Step by Step Against a Nostocaceae DUF2945 Domain

The target was a DUF2945 domain-containing protein from Nostocaceae, and the binder was an antibody Fv, a heavy-chain and a light-chain variable domain. Residues are numbered sequentially along each chain. The structures and binding effects described here are computed, plausible perhaps, but never measured.

Target sequence: MAEQFKTGDKVEWKALQGVKTGEVVQKLTSPTNLRGNHIAASVDNPEYVVKSDQTRNEAAHKPDTLKKVEE
Starting antibody, heavy chain and light chain: VH: EVQLVESGGGVVQPGRSLRLSCAASGFTFSDYYMHWVRQAPGKGLEWVAVILLILGDKYYADSVKGRFTISRDNSKSTLYLQMNNLRAEDTAVYYCAREGNTQGATSDEDIDYLDYWGQGTLVTVSS VL: QSVLTQPPSVSAAPGQKVTISCSGSSSIMGRSAVSWYQQLPGTAPKLLIYDNKKRPSGIPDRFSGSKSGTSATLGITGLQTGDEADYYCGTLDSSTRATVFGGGTKLTVL

Predicted starting complex, target first:
Amino acid sequence: MAEQFKTGDKVEWKALQGVKTGEVVQKLTSPTNLRGNHIAASVDNPEYVVKSDQTRNEAAHKPDTLKKVEE
Amino acid sequence: EVQLVESGGGVVQPGRSLRLSCAASGFTFSDYYMHWVRQAPGKGLEWVAVILLILGDKYYADSVKGRFTISRDNSKSTLYLQMNNLRAEDTAVYYCAREGNTQGATSDEDIDYLDYWGQGTLVTVSS
Amino acid sequence: QSVLTQPPSVSAAPGQKVTISCSGSSSIMGRSAVSWYQQLPGTAPKLLIYDNKKRPSGIPDRFSGSKSGTSATLGITGLQTGDEADYYCGTLDSSTRATVFGGGTKLTVL
Repeated sequence: MAEQFKTGDKVEWKALQGVKTGEVVQKLTSPTNLRGNHIAASVDNPEYVVKSDQTRNEAAHKPDTLKKVEE
Repeated sequence: EVQLVESGGGVVQPGRSLRLSCAASGFTFSDYYMHWVRQAPGKGLEWVAVILLILGDKYYADSVKGRFTISRDNSKSTLYLQMNNLRAEDTAVYYCAREGNTQGATSDEDIDYLDYWGQGTLVTVSS
Repeated sequence: QSVLTQPPSVSAAPGQKVTISCSGSSSIMGRSAVSWYQQLPGTAPKLLIYDNKKRPSGIPDRFSGSKSGTSATLGITGLQTGDEADYYCGTLDSSTRATVFGGGTKLTVL
């Protein structure tokens, strides 16, 4: 399958406070710990670390929760 | 057991530099955001800086921007604060603090909290 | 001036209850979770409450937290003389991308 997102992509997602935006900073294809949390990523089920434009915090997102933002 | 032990404090003259260290143990240091927080004698807590993980981005309080640098060495499980051009108003106890994990949090993006603190190291800036 | 406002002091007798407020602008308090810290005299701060109302392991349930709108509250019941300390609220300020603390509240147990 073709890769859905790349590092540097601008993305948006829905959160409790509304639509948030950020930048993809890493693709995870293996189990990883981030901010003390276990992220059960794999080649078949990748996750993307996104740095929030609103808070600067890094968090993992499943691809189906993200939408690429055209610049 | 999570432990954070600060060192490198002391008495220095204005305009001089000092480097603080924080030795971490009892957890995987490289998995966590790390902070410096200071407290002037008889005053409240003042956040100083944070260092992030993936890009290693750093954020500072306005009062220290351009003078202080936070850094980490994951191979030594050690956090640093390089303090340049020290002023009298930098006199404080400096705490190393770990940001807690986001497991079970309502929102990973909107939470930060400091779950473990060191005992602090005193920096006194005086003539 | 702190972006988070706390009363400078509160007091009550042993066995009583108190609340400590923390308020800020909607851009801060409406977005980010609040944490609470206890600082006993001569010691480092200790986490009491995170994510508005959650207690870390080892914190007794007589400490409670809540948040409504732009205000958060720390509640302490069954006051003990050992609770005499300074208490700070903290949160993430998304406008500056900085962690901020309230000015602190001195609790006196009479």

The modelled site on the target combined strand residues, among them Val25, Leu34, Lys51, Arg56 and Glu58, with loop residues such as Gln17, Arg35, Asp53 and Thr55. It therefore offered a small greasy patch set among charged and polar groups. Most of the starting contacts came from the heavy chain, with the light chain reaching Gln17 and the stretch from Asp53 to Arg56. Each step below was compared with the working design, which at first was the starting antibody.

Step 1. Two substitutions came together, heavy-chain L53F and light-chain G30L. Heavy-chain Leu53 lay against target Arg35, and its backbone hydrogen-bonded to Glu58; light-chain Gly30 only skirted Gln17. The double variant was predicted to bind much less strongly, so the working design stayed as it was. Neither new side chain could be placed reliably in the model. Both are bulkier than what they replaced, so crowding is a possible reason, but the two effects cannot be separated.

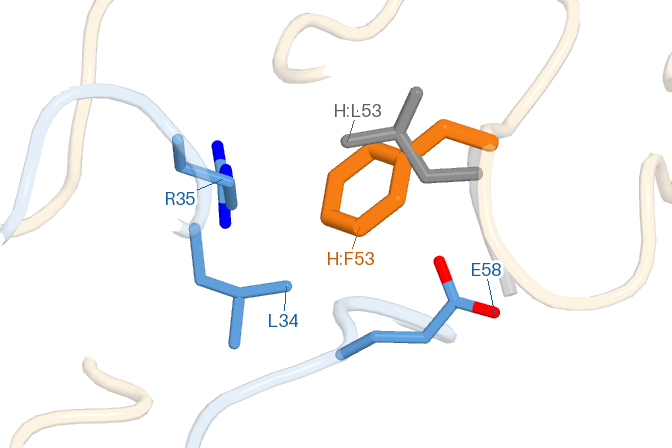
Close-up of heavy-chain L53F near target Leu34, Arg35 and Glu58, with the old side chain gray, the new one orange and the target's residues blue. Here and below, any dashes link polar atoms that lie close in one sampled model; the text follows the consensus of the predictions, so the two can differ.

Step 2. The substitution was light-chain R31L. Arg31 reached target Gln17 through a backbone hydrogen bond, not through its charged side chain. With R31L, the binder was predicted to rank alongside the working design, which was kept. Leu31 lost the Gln17 bond and rested on Gln54 instead. The arginine's charge had no partner in the model, which may be why losing it cost little.

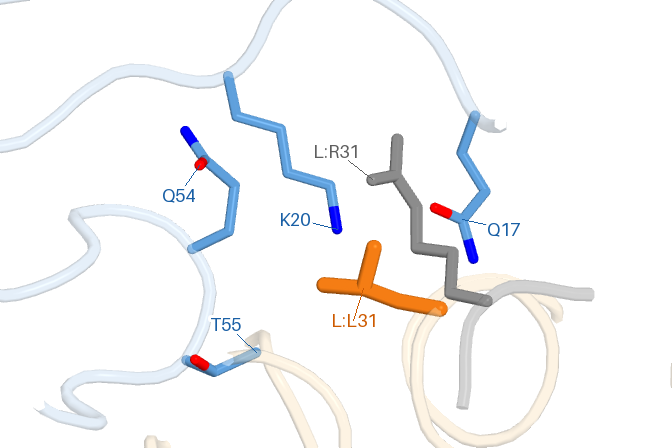
Close-up of light-chain R31L near target Gln17, Lys20, Gln54 and Thr55.

Step 3. The substitution was heavy-chain E109D. Glu109 touched and hydrogen-bonded to target Trp13, while its backbone bonded to Thr55 and Asn57. The predicted annotation for the binder: E109D made it bind the target better, and Asp109 was carried forward. Asp109 gave up Trp13 but formed a salt bridge with Lys20 and hydrogen bonds to Ser52 and Thr55, keeping the backbone bond to Asn57. The shorter acid probably gained by pairing its negative charge with the lysine.

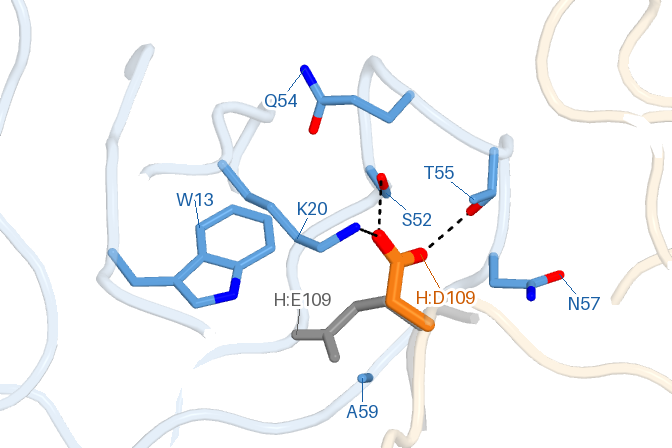
Close-up of heavy-chain E109D near target Trp13, Lys20, Ser52, Gln54, Thr55, Asn57 and Ala59.

Step 4. The substitution was heavy-chain L53V. In the working design, Leu53 lay against target Leu34 and Arg35, with its backbone bonded to Glu58. For the L53V variant, binding to the target was predicted to deteriorate, and Leu53 was kept. Val53 held the backbone bond but lost the side-chain contacts, and heavy-chain Asp31 lost its hydrogen bond to Asn33. Valine is smaller, and likely too short to fill the space leucine had occupied.

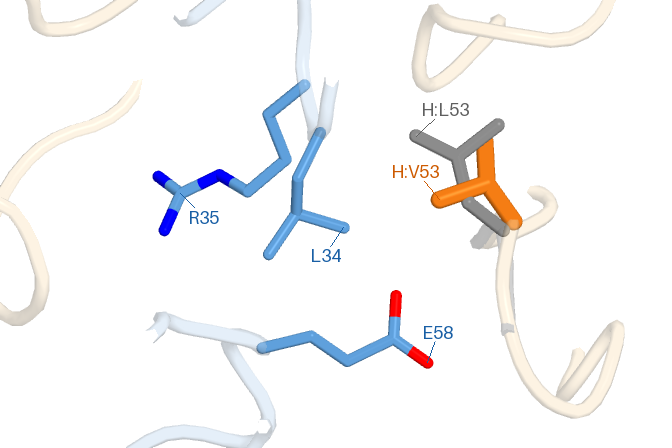
Close-up of heavy-chain L53V near target Leu34, Arg35 and Glu58.

Step 5. Heavy-chain Y33F was paired with light-chain L92F. Tyr33 sat against target Arg35 and Glu58, and its side chain hydrogen-bonded to both the backbone and the side chain of Glu58. Light-chain Leu92 touched Thr55. The double variant was predicted to bind much less strongly, and neither change was kept. Phe33 still touched Arg35 and Glu58, and added Arg56, but made no hydrogen bond; Phe92 touched Thr55 and Arg56. Heavy-chain Asp31 also lost its contacts with Asn33 and Arg35. The missing tyrosine hydroxyl is a likely cause, though the pairing leaves L92F's share unknown.

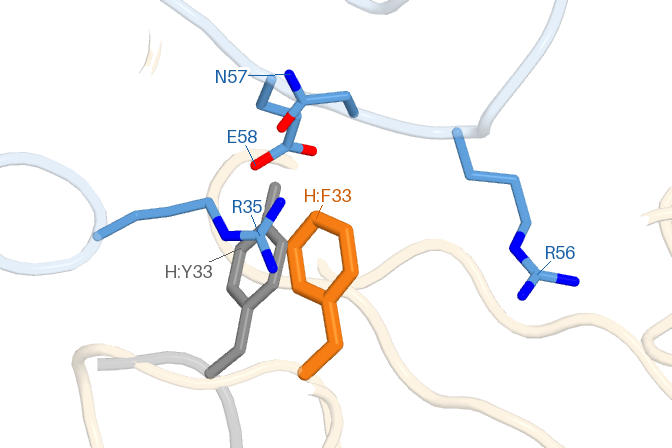
Close-up of heavy-chain Y33F near target Arg35, Arg56, Asn57 and Glu58.

Step 6. Heavy-chain D110E was paired with light-chain L92Y. Asp110 formed a salt bridge with target Lys20, and Leu92 touched Thr55. With both substitutions, the binder was predicted to rank alongside the working design, which did not change. Glu110 lost the salt bridge and lay against Thr55. Tyr92 touched Gln54, Thr55 and Arg56 and hydrogen-bonded to the backbone of Gln54, while heavy-chain Asp31 again lost its contacts. Gains and losses may simply have offset each other.

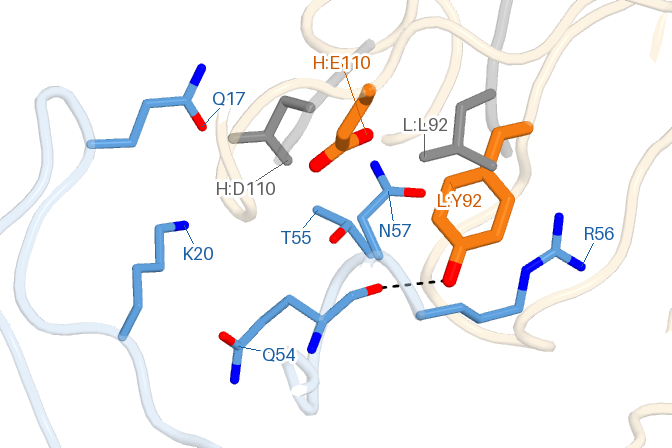
Close-up of light-chain L92Y and heavy-chain D110E near target Gln17, Lys20, Gln54, Thr55, Arg56 and Asn57.

Step 7. Heavy-chain I54D was paired with heavy-chain G100D. Ile54 was nestled against target Val25, Gln26, Leu34 and Glu58, with a backbone bond to Glu58; Gly100 came only loosely near Arg35. The predicted annotation for the binder: the pair made it bind the target far worse, and both were dropped. Neither aspartate could be placed reliably. A charged side chain suits a greasy patch poorly, and Glu58 nearby is also negative, so I54D is a plausible culprit, but G100D was not tested apart from it.

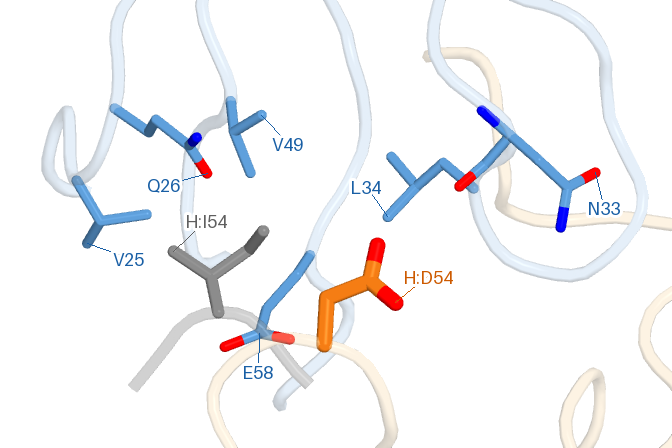
Close-up of heavy-chain I54D near target Val25, Gln26, Asn33, Leu34, Val49 and Glu58.

Step 8. The substitution was heavy-chain H35E. His35 made only marginal contact with target Arg56. For the H35E variant, binding to the target was predicted to persist unchanged, and His35 stayed. Glu35 had no steady contact with the target. A few surrounding contacts shifted, including the loss of heavy-chain Leu52's contact with Arg56. The position probably mattered little because it contributed little directly.

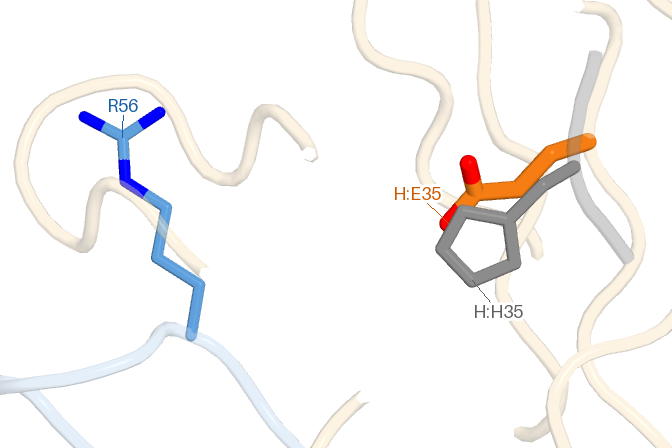
Close-up of heavy-chain H35E near target Arg56.

Step 9. Heavy-chain L55N was paired with light-chain R97K. Leu55 touched target Val25, and its backbone bonded to Glu58. Arg97 hydrogen-bonded through its side chain to the backbone of Asp53, bonded through its own backbone to Arg56, and lay against Thr55 and Arg56. The double variant was predicted to bind more strongly, and both substitutions joined the working design. Asn55 kept only marginal contact, while Lys97 kept everything but the backbone bond. The modelled contacts shrank, so they do not explain the predicted gain, nor do they show which substitution earned it.

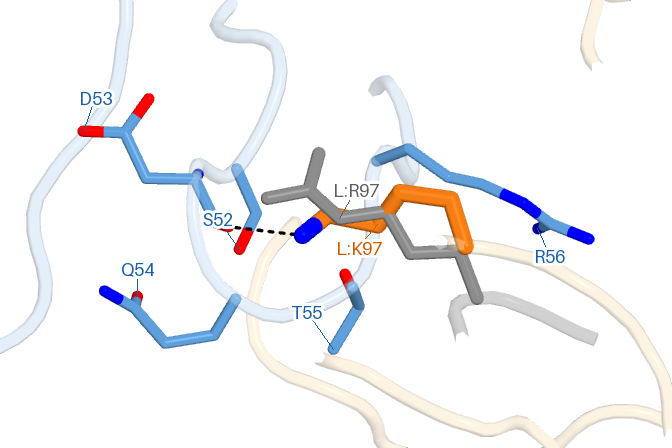
Close-up of light-chain R97K near target Ser52, Asp53, Gln54, Thr55 and Arg56.

Step 10. The substitution was light-chain S32N. Ser32 had no steady contact with the target. With S32N, the binder was predicted to rank alongside the working design, and Ser32 was kept. Asn32 made no steady contact either. Exchanging one small polar residue for another away from the target probably gave little to gain or lose.

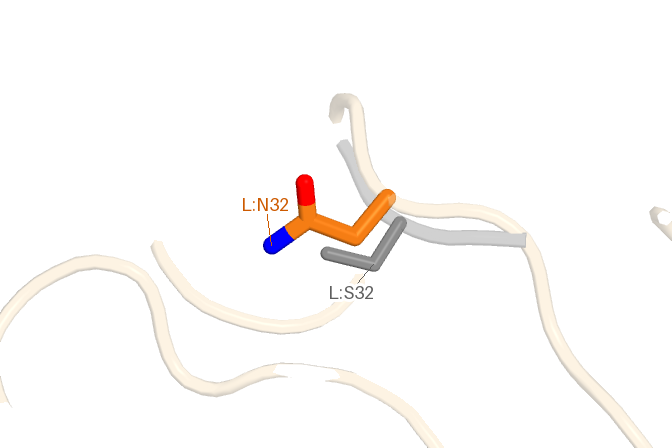
Close-up of light-chain S32N, with no target residue close enough to be drawn.

Step 11. The substitution was heavy-chain T102N. Thr102 held target Asn37 through a backbone hydrogen bond. The predicted annotation for the binder: T102N made it bind the target no differently, and Thr102 stayed. Asn102 had no steady contact, and heavy-chain Asp57 moved close to Glu58, which carries the same charge. The bond to Asn37 was apparently dispensable.

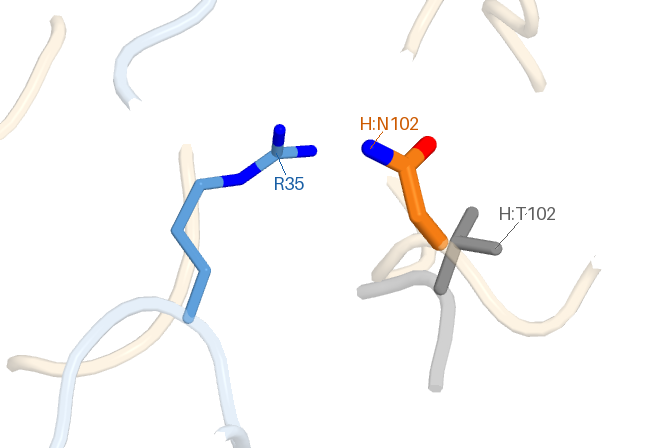
Close-up of heavy-chain T102N near target Arg35.

Step 12. The substitution was heavy-chain T106E. Thr106 had no steady contact with the target. For the T106E variant, binding to the target was predicted to deteriorate, and Thr106 was kept. Glu106 made no steady contact either, and heavy-chain Asp112 even gained a salt bridge with Arg56. The contacts do not explain the predicted loss.

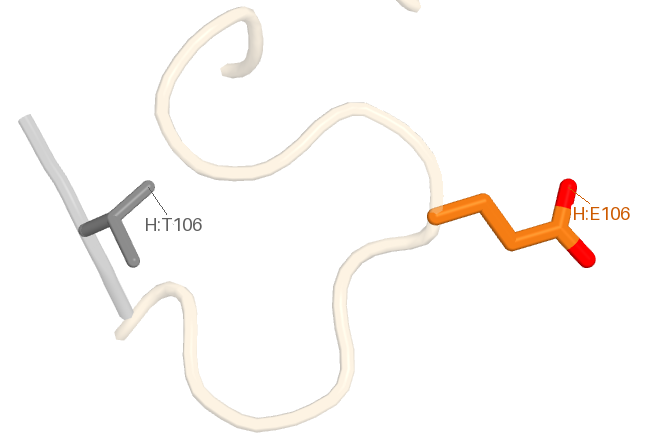
Close-up of heavy-chain T106E, with the old binder laid onto the new pose and no target residue close enough to be drawn.

Step 13. T106E returned, now paired with heavy-chain I111A. Thr106 made no steady contact, and Ile111 only grazed target Asn57. The double variant was predicted to bind as strongly as the working design, which was left alone. Glu106 now lay against Leu16, and Ala111 touched nothing steadily. The Asp112 salt bridge with Arg56 appeared again, but Asp109 lost its backbone bond to Asn57. Why T106E fared better in this company is not clear from the contacts.

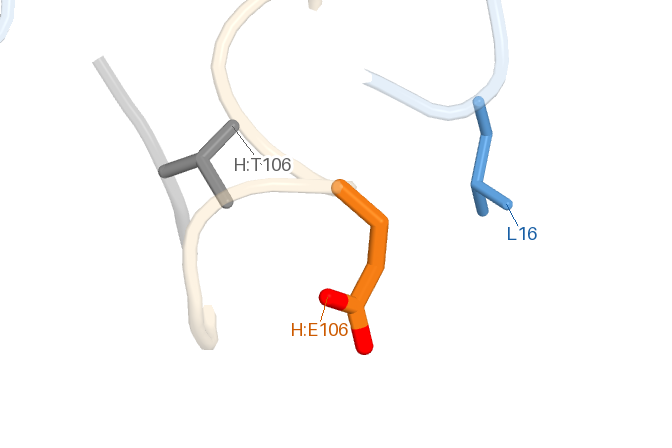
Close-up of heavy-chain T106E, here combined with I111A, near target Leu16, with the old binder laid onto the new pose.

Step 14. The substitution was heavy-chain Y33G, on its own. Tyr33 still touched target Arg35 and Glu58 and hydrogen-bonded to Glu58's backbone and side chain. With Y33G, the binder was predicted to rank far below the working design, and Tyr33 was kept. Gly33 had no steady contact. Glycine has no side chain with which to replace either the aromatic ring or the hydroxyl, which probably accounts for the predicted loss.

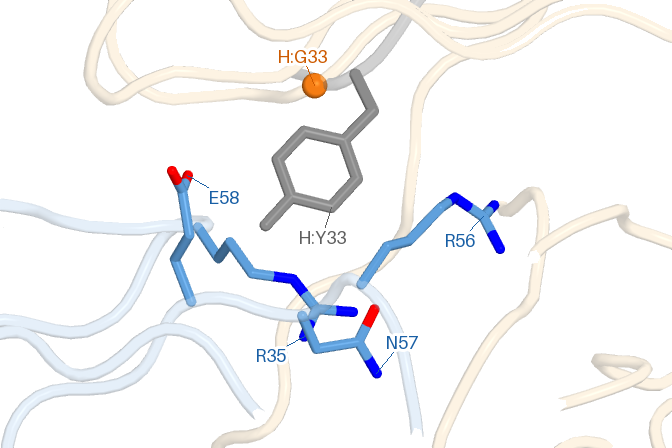
Close-up of heavy-chain Y33G near target Arg35, Arg56, Asn57 and Glu58.

Step 15. Heavy-chain I111A was paired with light-chain K53S. Ile111 only grazed target Asn57, and light-chain Lys53 had no steady contact. The predicted annotation for the binder: the pair made it bind the target no differently, and neither was adopted. Both new residues lacked steady contacts, and heavy-chain Thr102 lost its backbone bond to Asn37. Trimming side chains that contributed so little probably cost little.

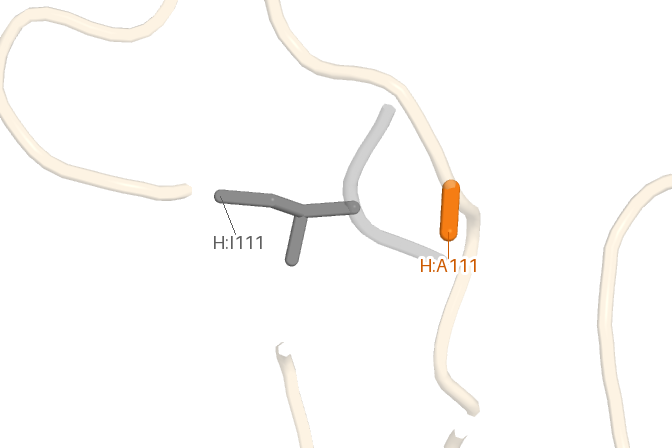
Close-up of heavy-chain I111A, with no target residue close enough to be drawn.

Step 16. Heavy-chain L52Q was paired with heavy-chain T102N. Leu52 lay against target Arg56 and Glu58, and Thr102 made its backbone bond to Asn37. For the double variant, binding to the target was predicted to deteriorate sharply, and neither change was kept. Gln52 hydrogen-bonded to the backbone and side chain of Arg56 but lost Glu58, while Asn102 had no steady contact. T102N alone had looked neutral, so L52Q is the likelier cause; a polar side chain seems a poor stand-in for leucine here, even with new hydrogen bonds.

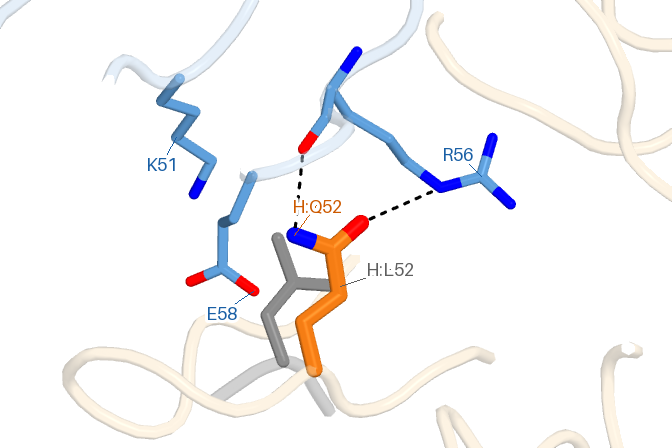
Close-up of heavy-chain L52Q near target Lys51, Arg56 and Glu58.

The best design overall was the one reached at step 9, carrying heavy-chain E109D and L55N and light-chain R97K. It was predicted to bind far better than the starting antibody.

Final antibody, heavy chain and light chain: VH: EVQLVESGGGVVQPGRSLRLSCAASGFTFSDYYMHWVRQAPGKGLEWVAVILLINGDKYYADSVKGRFTISRDNSKSTLYLQMNNLRAEDTAVYYCAREGNTQGATSDDDIDYLDYWGQGTLVTVSS VL: QSVLTQPPSVSAAPGQKVTISCSGSSSIMGRSAVSWYQQLPGTAPKLLIYDNKKRPSGIPDRFSGSKSGTSATLGITGLQTGDEADYYCGTLDSSTKATVFGGGTKLTVL

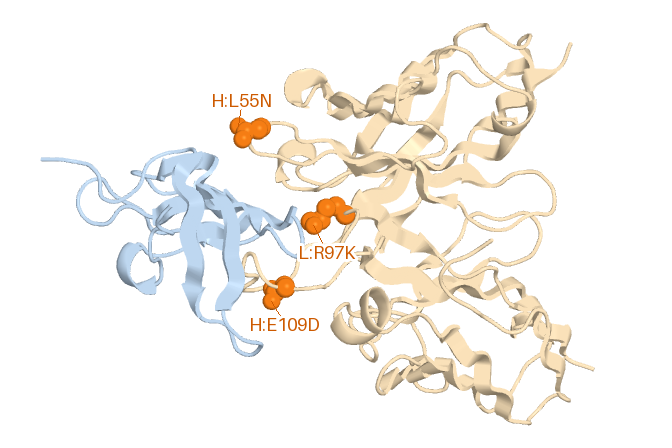
The whole final complex, with the target pale blue, the binder pale orange and the side chains that differ from the start shown as orange spheres.

What this target wants from a binder

The predictions favor a heavy-chain core built on Tyr33, Leu52, Leu53 and Ile54. Position 33 appears to need an aromatic ring that also carries a hydroxyl, to serve Arg35 and Glu58: glycine alone was predicted to be far worse, and so was phenylalanine in a pair. Position 53 favors leucine, since valine was predicted to be worse alone and phenylalanine far worse in a pair. Positions 52 and 54 seem to want greasy side chains against Glu58 and its neighbors, though their polar and charged replacements were only tried in pairs.

Around that core, charge matters. In the final model, heavy-chain Asp57 pairs with Lys51 and Glu99 with Arg35; neither was varied, so their importance is untested. Aspartate is favored over glutamate at heavy-chain 109, although the final model retains only its backbone bond to Asn57, so the salt bridge with Lys20 may not be the whole story. On the light chain, the predictions favor lysine at 97, beside Asp53, Thr55 and Arg56, with its credit shared with heavy-chain Asn55. At light-chain 92, a pair containing tyrosine was predicted to keep pace, but a pair containing phenylalanine was predicted to do poorly.

Light-chain 31 and 32 and heavy-chain 35 and 102 look tolerant of the changes tried, as does heavy-chain 111, judged only from pairs. The predictions advise against shrinking Tyr33 or Leu53, and against putting polar or charged groups in the greasy core. They also urge caution with a glutamate at heavy-chain 106, which looked harmful alone but neutral beside I111A.